# Changes at a nanobody interface with a RelE/ParE family toxin from *Brevundimonas* sp.

## The covered surface and the starting design

The surface that the binder covers is a mixed one: a greasy patch built from helix, loop and strand residues, edged by charged side chains of both signs. It belongs to a type II toxin-antitoxin system RelE/ParE family toxin from *Brevundimonas* sp., and the binder is a nanobody. No laboratory measurements stand behind this account; the structures and the binding effects are all computational predictions.

Target sequence: MNRAVVYTLAAERDLLAIYRFIARDKPDAALAYVTDIREKLESLAEFPMMGRAVGKARLWPVQPNALAKYRVLQREVEIIRIVYAGQGL

Starting nanobody sequence: QVQLVESGGGLVQAGGSLRLSCAASGYTRNFRKPGWFRQAPGKEREGVAAMNNPTGITLYADSVKGRFTISRDKGKNTVYLQMDSLKPEDTATYYCAAYPIKPIFDIETHWGQGTQVTVSS

This is the structural model for those sequences.
């Protein structure tokens, strides 16, 4: 069965910040962008070893300009950060 | 202990196709979630495609989605990677991997020796 996807407080704040930044001009696009990130991370939890290992964490591209940093736990994939480059910020 | 042998690599022009095979032998209980990874010179190994054998669910890296297809031979311990519309950026050594029954850590991931794919422009 798939591991549960859980977000740290920092990762939830990262998502909110990304949403708010895009939504200043394009609220529907902001919602779609963040929704797509969450959906991709649910799919990643089925195959948590696909991300590039960096120490005890892993990195996985979730958008052309966003990377998810996560770690694999016994019953969870914990999303630690979502790093946004912000093209068109 | 599972043993994995990749085959099917070669030299191909951009736009061409190759089909990689991964034959598993030995203790194949760990061949539940096979995957393909690749490593270009000077780069980190990256995941390309993976499959849950029992469910058929797949995941692809965005860079290969729509061009590569992972599949399996039902009844045999063989997994394939069909690679279409190949680009020079796909040039790498391709590895198949088998995850253990408990894929908590990648230290139990089993790797093959790799097969070279070279895409000329």
């Amino acid at each position: 069965m798939n591991r549960a996807v859980v977000y740290t407080l920092a990762a939830e704040r990262d998502l909110l910040a990304i949403y708010r930044f895009i939504a200043r001009d394009k609220p529907d696009a902001a919602l779609a962008y963040v929704t797509d990130i969450r959906e991709k991370l649910e799919s990643l939890a089925e195959f948590p070893m696909m991300g590039r290992a960096v120490g005890k964490a892993r990195l996985w591209p979730v958008q052309p300009n966003a990377l998810a940093k996560y770690r694999v736990l016994q019953r969870e994939v914990e999303i630690i950060r979502i790093v946004y480059a912000g093209q068109g910020l | 202990q599972v043993q994995l042998v990749e085959s099917g690599g070669g030299l191909v022009q951009a736009g061409g196709s190759l089909r990689l095979s991964c034959a598993a032998s030995g203790y194949t209980r760990n061949f539940r979630k096979p995957g393909w990874f690749r490593q270009a010179p000077g780069k980190e190994r990256e995941g390309v495609a993976a499959m849950n054998n029992p469910t058929g669910i797949t995941l692809y890296a965005d860079s290969v989605k729509g061009r590569f297809t992972i599949s399996r031979d039902k009844g045999k311990n063989t997994v394939y990677l069909q690679m279409d519309s190949l680009k020079p950026e796909d040039t790498a050594t391709y590895y198949c991997a088998a995850y253990p029954i408990k894929p908590i850590f990648d230290i139990e991931t089993h790797w093959g020796q790799g097969t070279q794919v070279t895409v000329s422009s």

Residue numbers run sequentially along each chain and do not follow an antibody numbering scheme. In the starting design, the binder's CDR2 covers the greasy patch: A50, N52, I57 and L59 all rest against target F47, and L59 also reaches L44, M50 and W60. N52 hydrogen-bonds to target E46. From CDR1, K33 forms a salt bridge with E46 and a hydrogen bond to its backbone. Y99 in CDR3 contacts M49. Three framework residues contribute as well: F37 touches M49 and M50, E44 lies against R52, and D62 pairs with K40.

Each mutant below is built from the parent, meaning the best design so far. A mutant predicted to bind better becomes the next parent; otherwise the parent stays.

## K33D/I57Q

The complex formed by the target and the K33D/I57Q mutant is likely looser than with the parent, which is retained. In the parent, K33 (CDR1) holds E46 by charge and hydrogen bonding, while I57 (CDR2) lies against F47. Neither new side chain is placed reliably by the model. Aspartate probably repels the like-charged E46, but the two changes come together, so their shares cannot be separated.

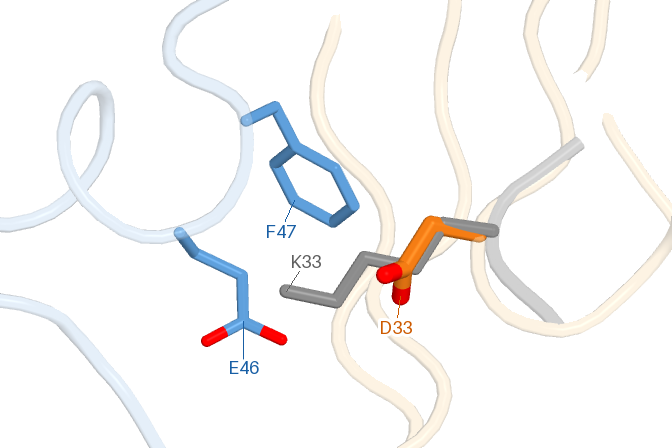
K33D, with the mutant laid onto the earlier design's pose: old side chain gray, new one orange, target residues E46 and F47 blue. Here and below, any dashes link polar atoms that lie close in one sampled model; a bond that most other predictions lack is treated as absent in the text.

## N52R/P103L

Relative to the parent, N52R/P103L seems to disfavor complex formation with the target, and the parent stays. N52 (CDR2) hydrogen-bonds to E46 and rests against F47; P103 (CDR3) makes only marginal contact with R3. The mutant's contacts at both positions are uncertain. Arginine's charge should suit E46, so its much greater bulk may be the problem, though P103L could also contribute.

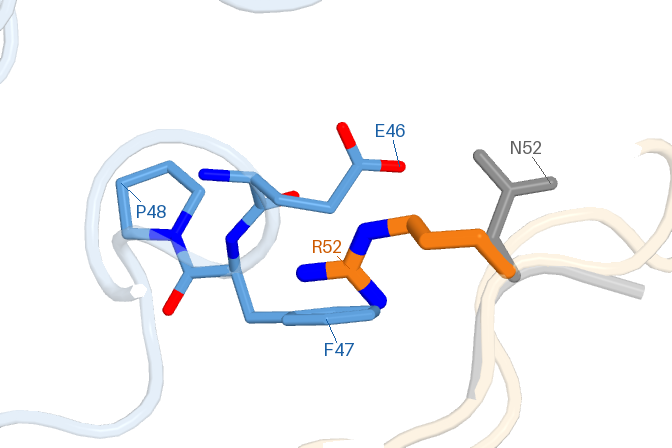
N52R, with the mutant laid onto the earlier design's pose, near target residues E46, F47 and P48.

## I104L

In the I104L mutant, the bond with the target is predicted to be about as strong as in the parent, which is kept. I104 sits in CDR3 and grazes target Q74; leucine does the same and also reaches the edge of R75. The two side chains match in size and polarity, which probably explains the small effect.

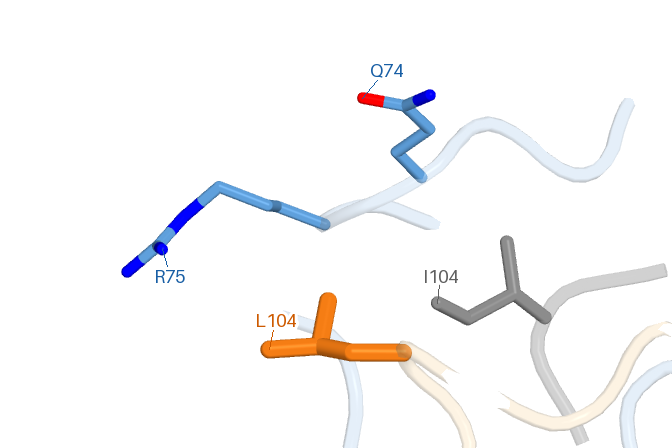
I104L, with the old binder laid onto the new pose, near target residues Q74 and R75.

## A50G/N52D

The A50G/N52D mutant is, toward the target, the predicted weaker binder, so the parent is unchanged. Both positions are in CDR2. A50 fits against F47 and M50, and N52 bonds to E46 while touching F47. The model gives no dependable placement for either replacement. An aspartate facing E46 would set two negative charges near each other, a likely penalty, but the loss belongs to the pair.

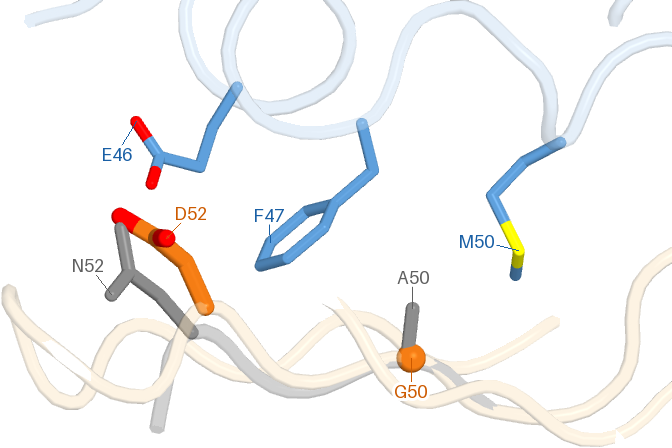
N52D and A50G, with the mutant laid onto the earlier design's pose, near target residues E46, F47 and M50.

## A50R

Engagement of the target by the A50R mutant is predicted to wane, and the parent stays. This change stands alone, so the effect can be assigned to position 50. The parent's small alanine nestles against F47 and M50; where the arginine goes is unclear. A long, charged side chain probably suits this greasy contact poorly.

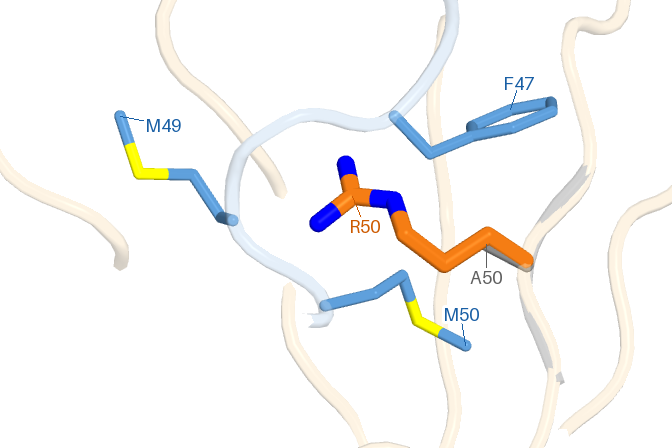
A50R, with the mutant laid onto the earlier design's pose, near target residues F47, M49 and M50.

## L59Q

Once L59Q is introduced, the interaction between this binder and the target is expected to weaken; the parent remains. L59, in CDR2, touches L44, F47, M50 and W60, more target residues than any other side chain of the starting binder. Glutamine's contacts cannot be read with confidence. Its polar amide is likely a poor match for these largely nonpolar neighbors.

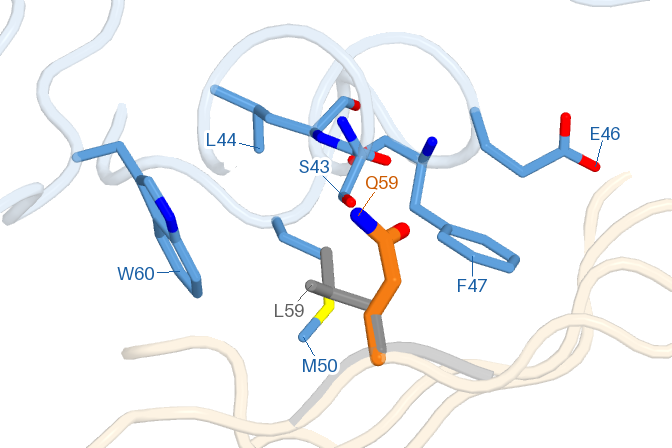
L59Q, with the mutant laid onto the earlier design's pose, near target residues S43, L44, E46, F47, M50 and W60.

## Y99W/I107T

The complex formed by the target and the Y99W/I107T mutant is likely far tighter than with the parent, and this mutant becomes the new parent. Both residues are in CDR3. Y99 contacts M49; W99 contacts both M49 and M50. Position 107 has no lasting target contact before or after. Nearby, K102 now lies against R3 and P103 against M49. Tryptophan's larger aromatic surface plausibly helps beside the methionines, but I107T was never tested apart from it.

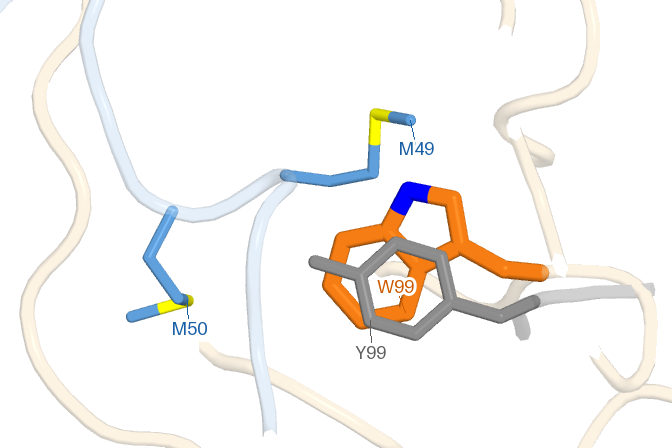
Y99W, near target residues M49 and M50.

## T58I/L59I

Relative to the parent, T58I/L59I seems to disfavor complex formation with the target strongly, so the parent carrying W99 and T107 stays. In CDR2, position 58 only brushes F47, with threonine or isoleucine alike. I59 keeps the parent's contacts with L44, F47, M50 and W60 but loses S43. K33 also loses F47, and K102 loses R3. These losses look modest beside the size of the predicted effect, which the contacts do not fully explain.

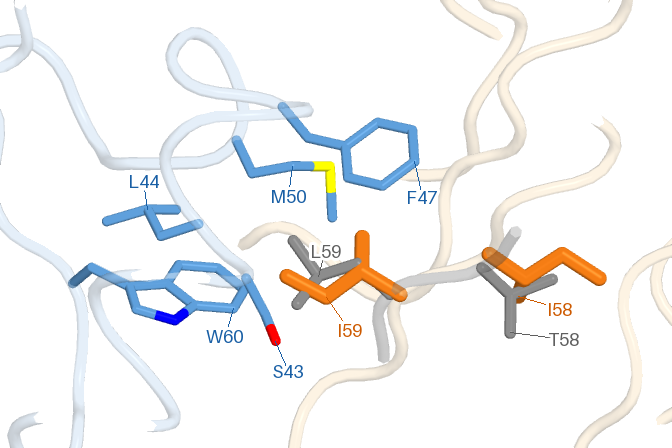
L59I and T58I, near target residues S43, L44, F47, M50 and W60.

## P103I

In the P103I mutant, the bond with the target is predicted to be weaker than in the parent, which is retained. P103 in CDR3 makes a backbone hydrogen bond to R3 and rests against M49, and I103 preserves both. D106 gains contact with M49, while K102 loses R3. The direct contacts therefore do not explain the result; the lost K102 contact may play a part.

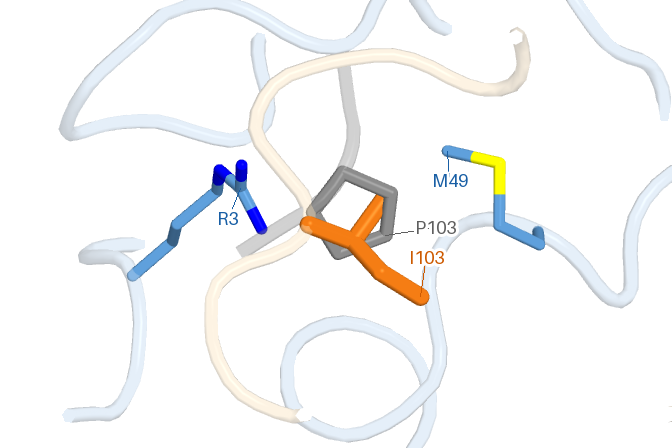
P103I, near target residues R3 and M49.

## F105V

The F105V mutant is predicted to be neither a stronger nor a weaker binder of the target, and the parent is kept. F105, in CDR3, has only a slight contact with M49, and valine has the same. With so little contact at stake, trimming the side chain probably costs little.

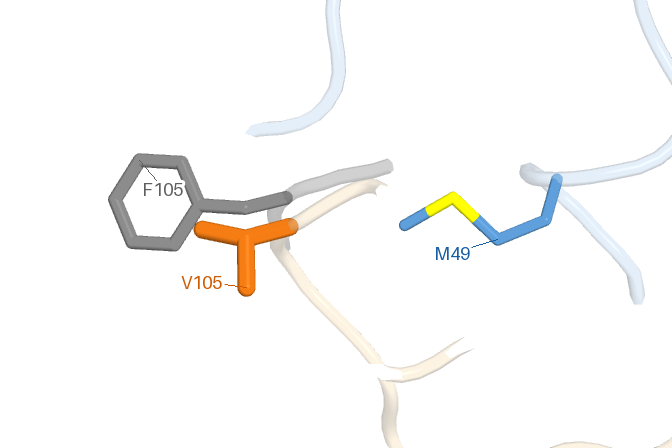
F105V, near target residue M49.

## A50G

Engagement of the target by the A50G mutant is predicted to wane sharply, and the parent stays. In CDR2, A50 rests against F47 and M50, whereas G50 only skims them, and K33 loses its contact with F47. Removing even one methyl group probably leaves this nonpolar spot underfilled.

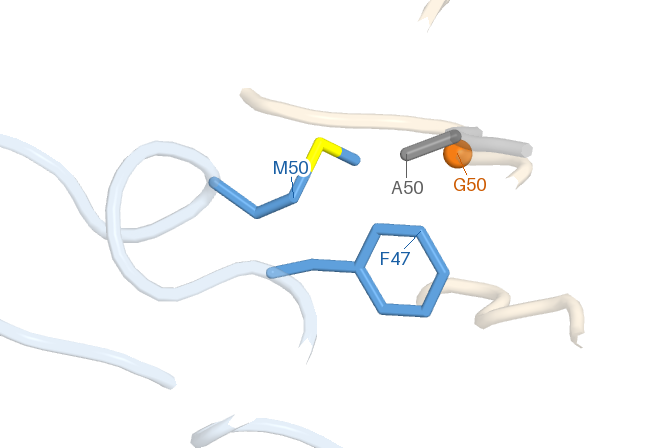
A50G, near target residues F47 and M50.

## T58N

Once T58N is introduced, the interaction between this binder and the target is predicted to weaken greatly; the parent is unchanged. T58 lies at the margin of the CDR2 contact, just reaching F47, and the position of N58 is not settled by the model. Asparagine is more polar than threonine, which may suit F47 less well, but so slight a contact does not account for so large a loss.

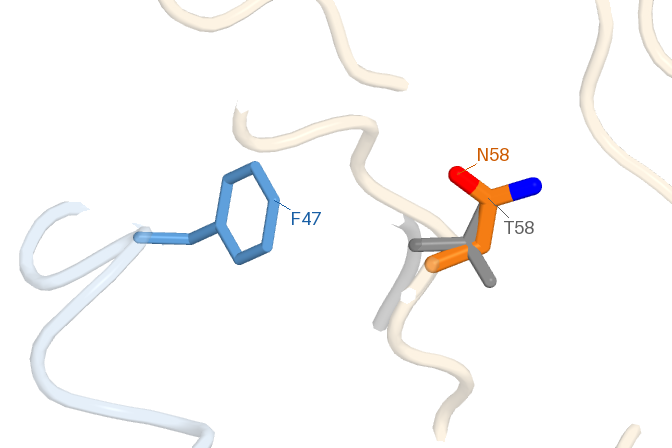
T58N, with the mutant laid onto the earlier design's pose, near target residue F47.

## M51Q

The complex formed by the target and the M51Q mutant is likely much looser than with the parent, which remains in place. M51, also in CDR2, has a minor contact with F47, and the contacts of Q51 are unreliable. Exchanging a nonpolar side chain for a polar one may be unfavorable here, though the minor contact alone does not explain the size of the drop.

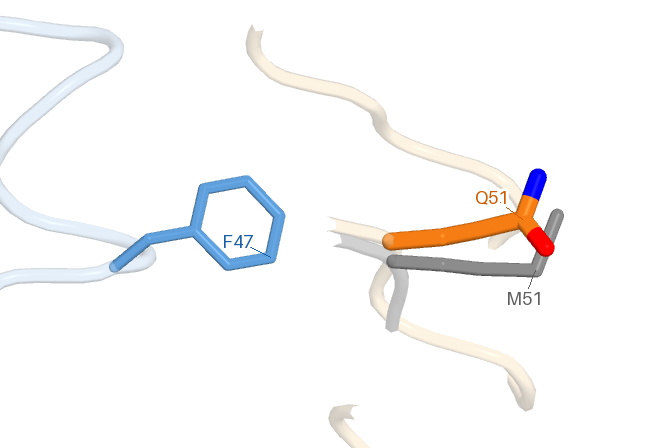
M51Q, near target residue F47.

## L59D/P103A

Relative to the parent, L59D/P103A seems to disfavor complex formation with the target by a wide margin, and the parent stays. L59 touches S43, L44, F47, M50 and W60; P103 touches M49 and bonds to R3 through its backbone. Neither replacement has a trustworthy placement. A charged aspartate is likely ill suited to the greasy patch, but P103A may share in the loss.

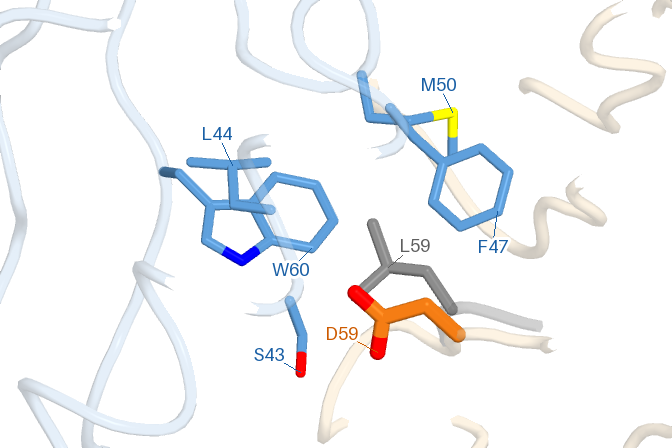
L59D, with the mutant laid onto the earlier design's pose, near target residues S43, L44, F47, M50 and W60.

## D106T

In the D106T mutant, the bond with the target is predicted to be far weaker than in the parent, which is kept. D106, in CDR3, forms a salt bridge with target R58. T106 has no lasting target contact, and three others disappear: L59 with S43, K102 with R3, and the P103 backbone hydrogen bond to R3. Threonine carries no charge to pair with R58, the likeliest source of the loss.

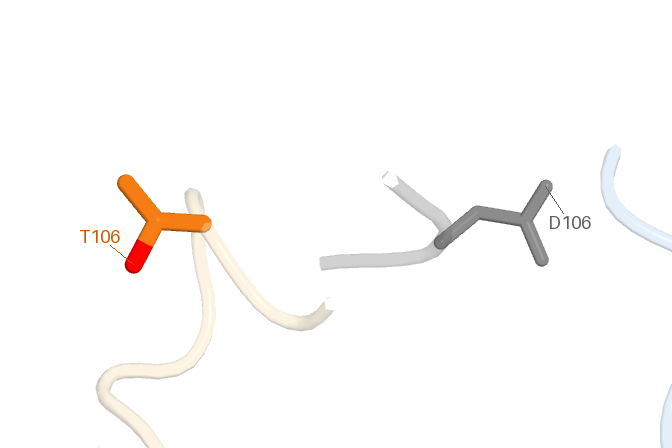
D106T, with the old binder laid onto the new pose; no target residue is close enough to be drawn.

## I57S

The I57S mutant is, toward the target, the predicted stronger binder, and it becomes the new parent. I57, in CDR2, rests against F47; S57 instead hydrogen-bonds to E46. K33 gives up its salt bridge with E46 in the same model. A small polar side chain probably suits this spot beside an acidic residue better than a greasy one does.

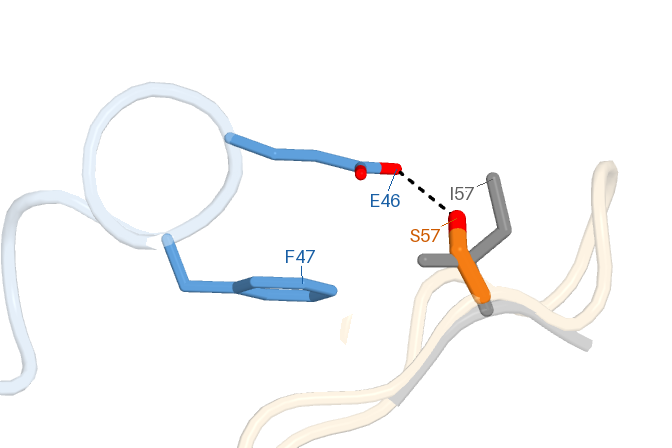
I57S, near target residues E46 and F47.

## P34M/P54S

Engagement of the target by the P34M/P54S mutant is predicted to intensify, making it the new parent. Position 34 is in CDR1 and position 54 in CDR2, and neither has a lasting target contact before or after. The one gain is elsewhere: the backbone of K102 now hydrogen-bonds to R3. The contacts do not show how the changes might cause this, nor which of them matters.

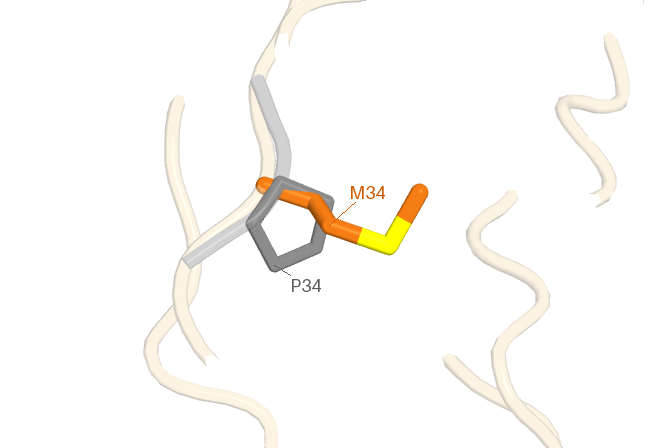
P34M; no target residue is close enough to be drawn.

## The final design

The P34M/P54S mutant is the overall best. It differs from the starting design by P34M, P54S, I57S, Y99W and I107T, and is predicted to bind far better, through an interface modelled with confidence.

Final nanobody sequence: QVQLVESGGGLVQAGGSLRLSCAASGYTRNFRKMGWFRQAPGKEREGVAAMNNSTGSTLYADSVKGRFTISRDKGKNTVYLQMDSLKPEDTATYYCAAWPIKPIFDTETHWGQGTQVTVSS

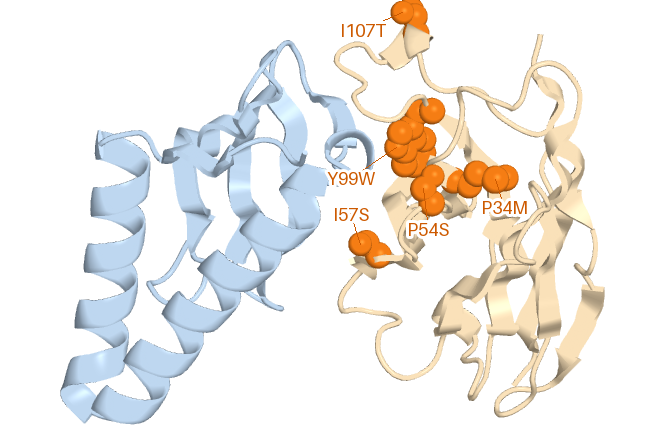
The whole final complex, with the target pale blue, the binder pale orange, and the side chains that differ from the start shown as orange spheres.

## What this target wants from a binder

The predictions favor a nonpolar CDR2 core against target L44, F47, M50 and W60. Position 59 should stay leucine: glutamine alone is predicted to weaken binding, and isoleucine and aspartate fare badly in pairs. Position 50 wants alanine exactly, since both glycine and arginine lose when tested alone. Threonine at 58 and methionine at 51 are also worth keeping, although their slight contacts do not explain why.

Around E46, the predictions favor small polar groups and positive charge. Serine at 57 improves on isoleucine. Asparagine at 52 and lysine at 33 appear valuable, but their replacements were tried only in pairs, so that advice is tentative.

In CDR3, a large aromatic at 99 suits M49 and M50, with the caveat that tryptophan arrived together with I107T. An acid at 106 should be kept to pair with R58. Proline at 103 is preferred over isoleucine, while 104 and 105 tolerate similar or smaller nonpolar side chains. The framework contacts of F37 with M50, E44 with R52 and D62 with K40 persist in the final design, but no change tests them.

What to avoid is polar or charged side chains in the greasy patch, any change of size at position 50, and loss of the negative charge at 106.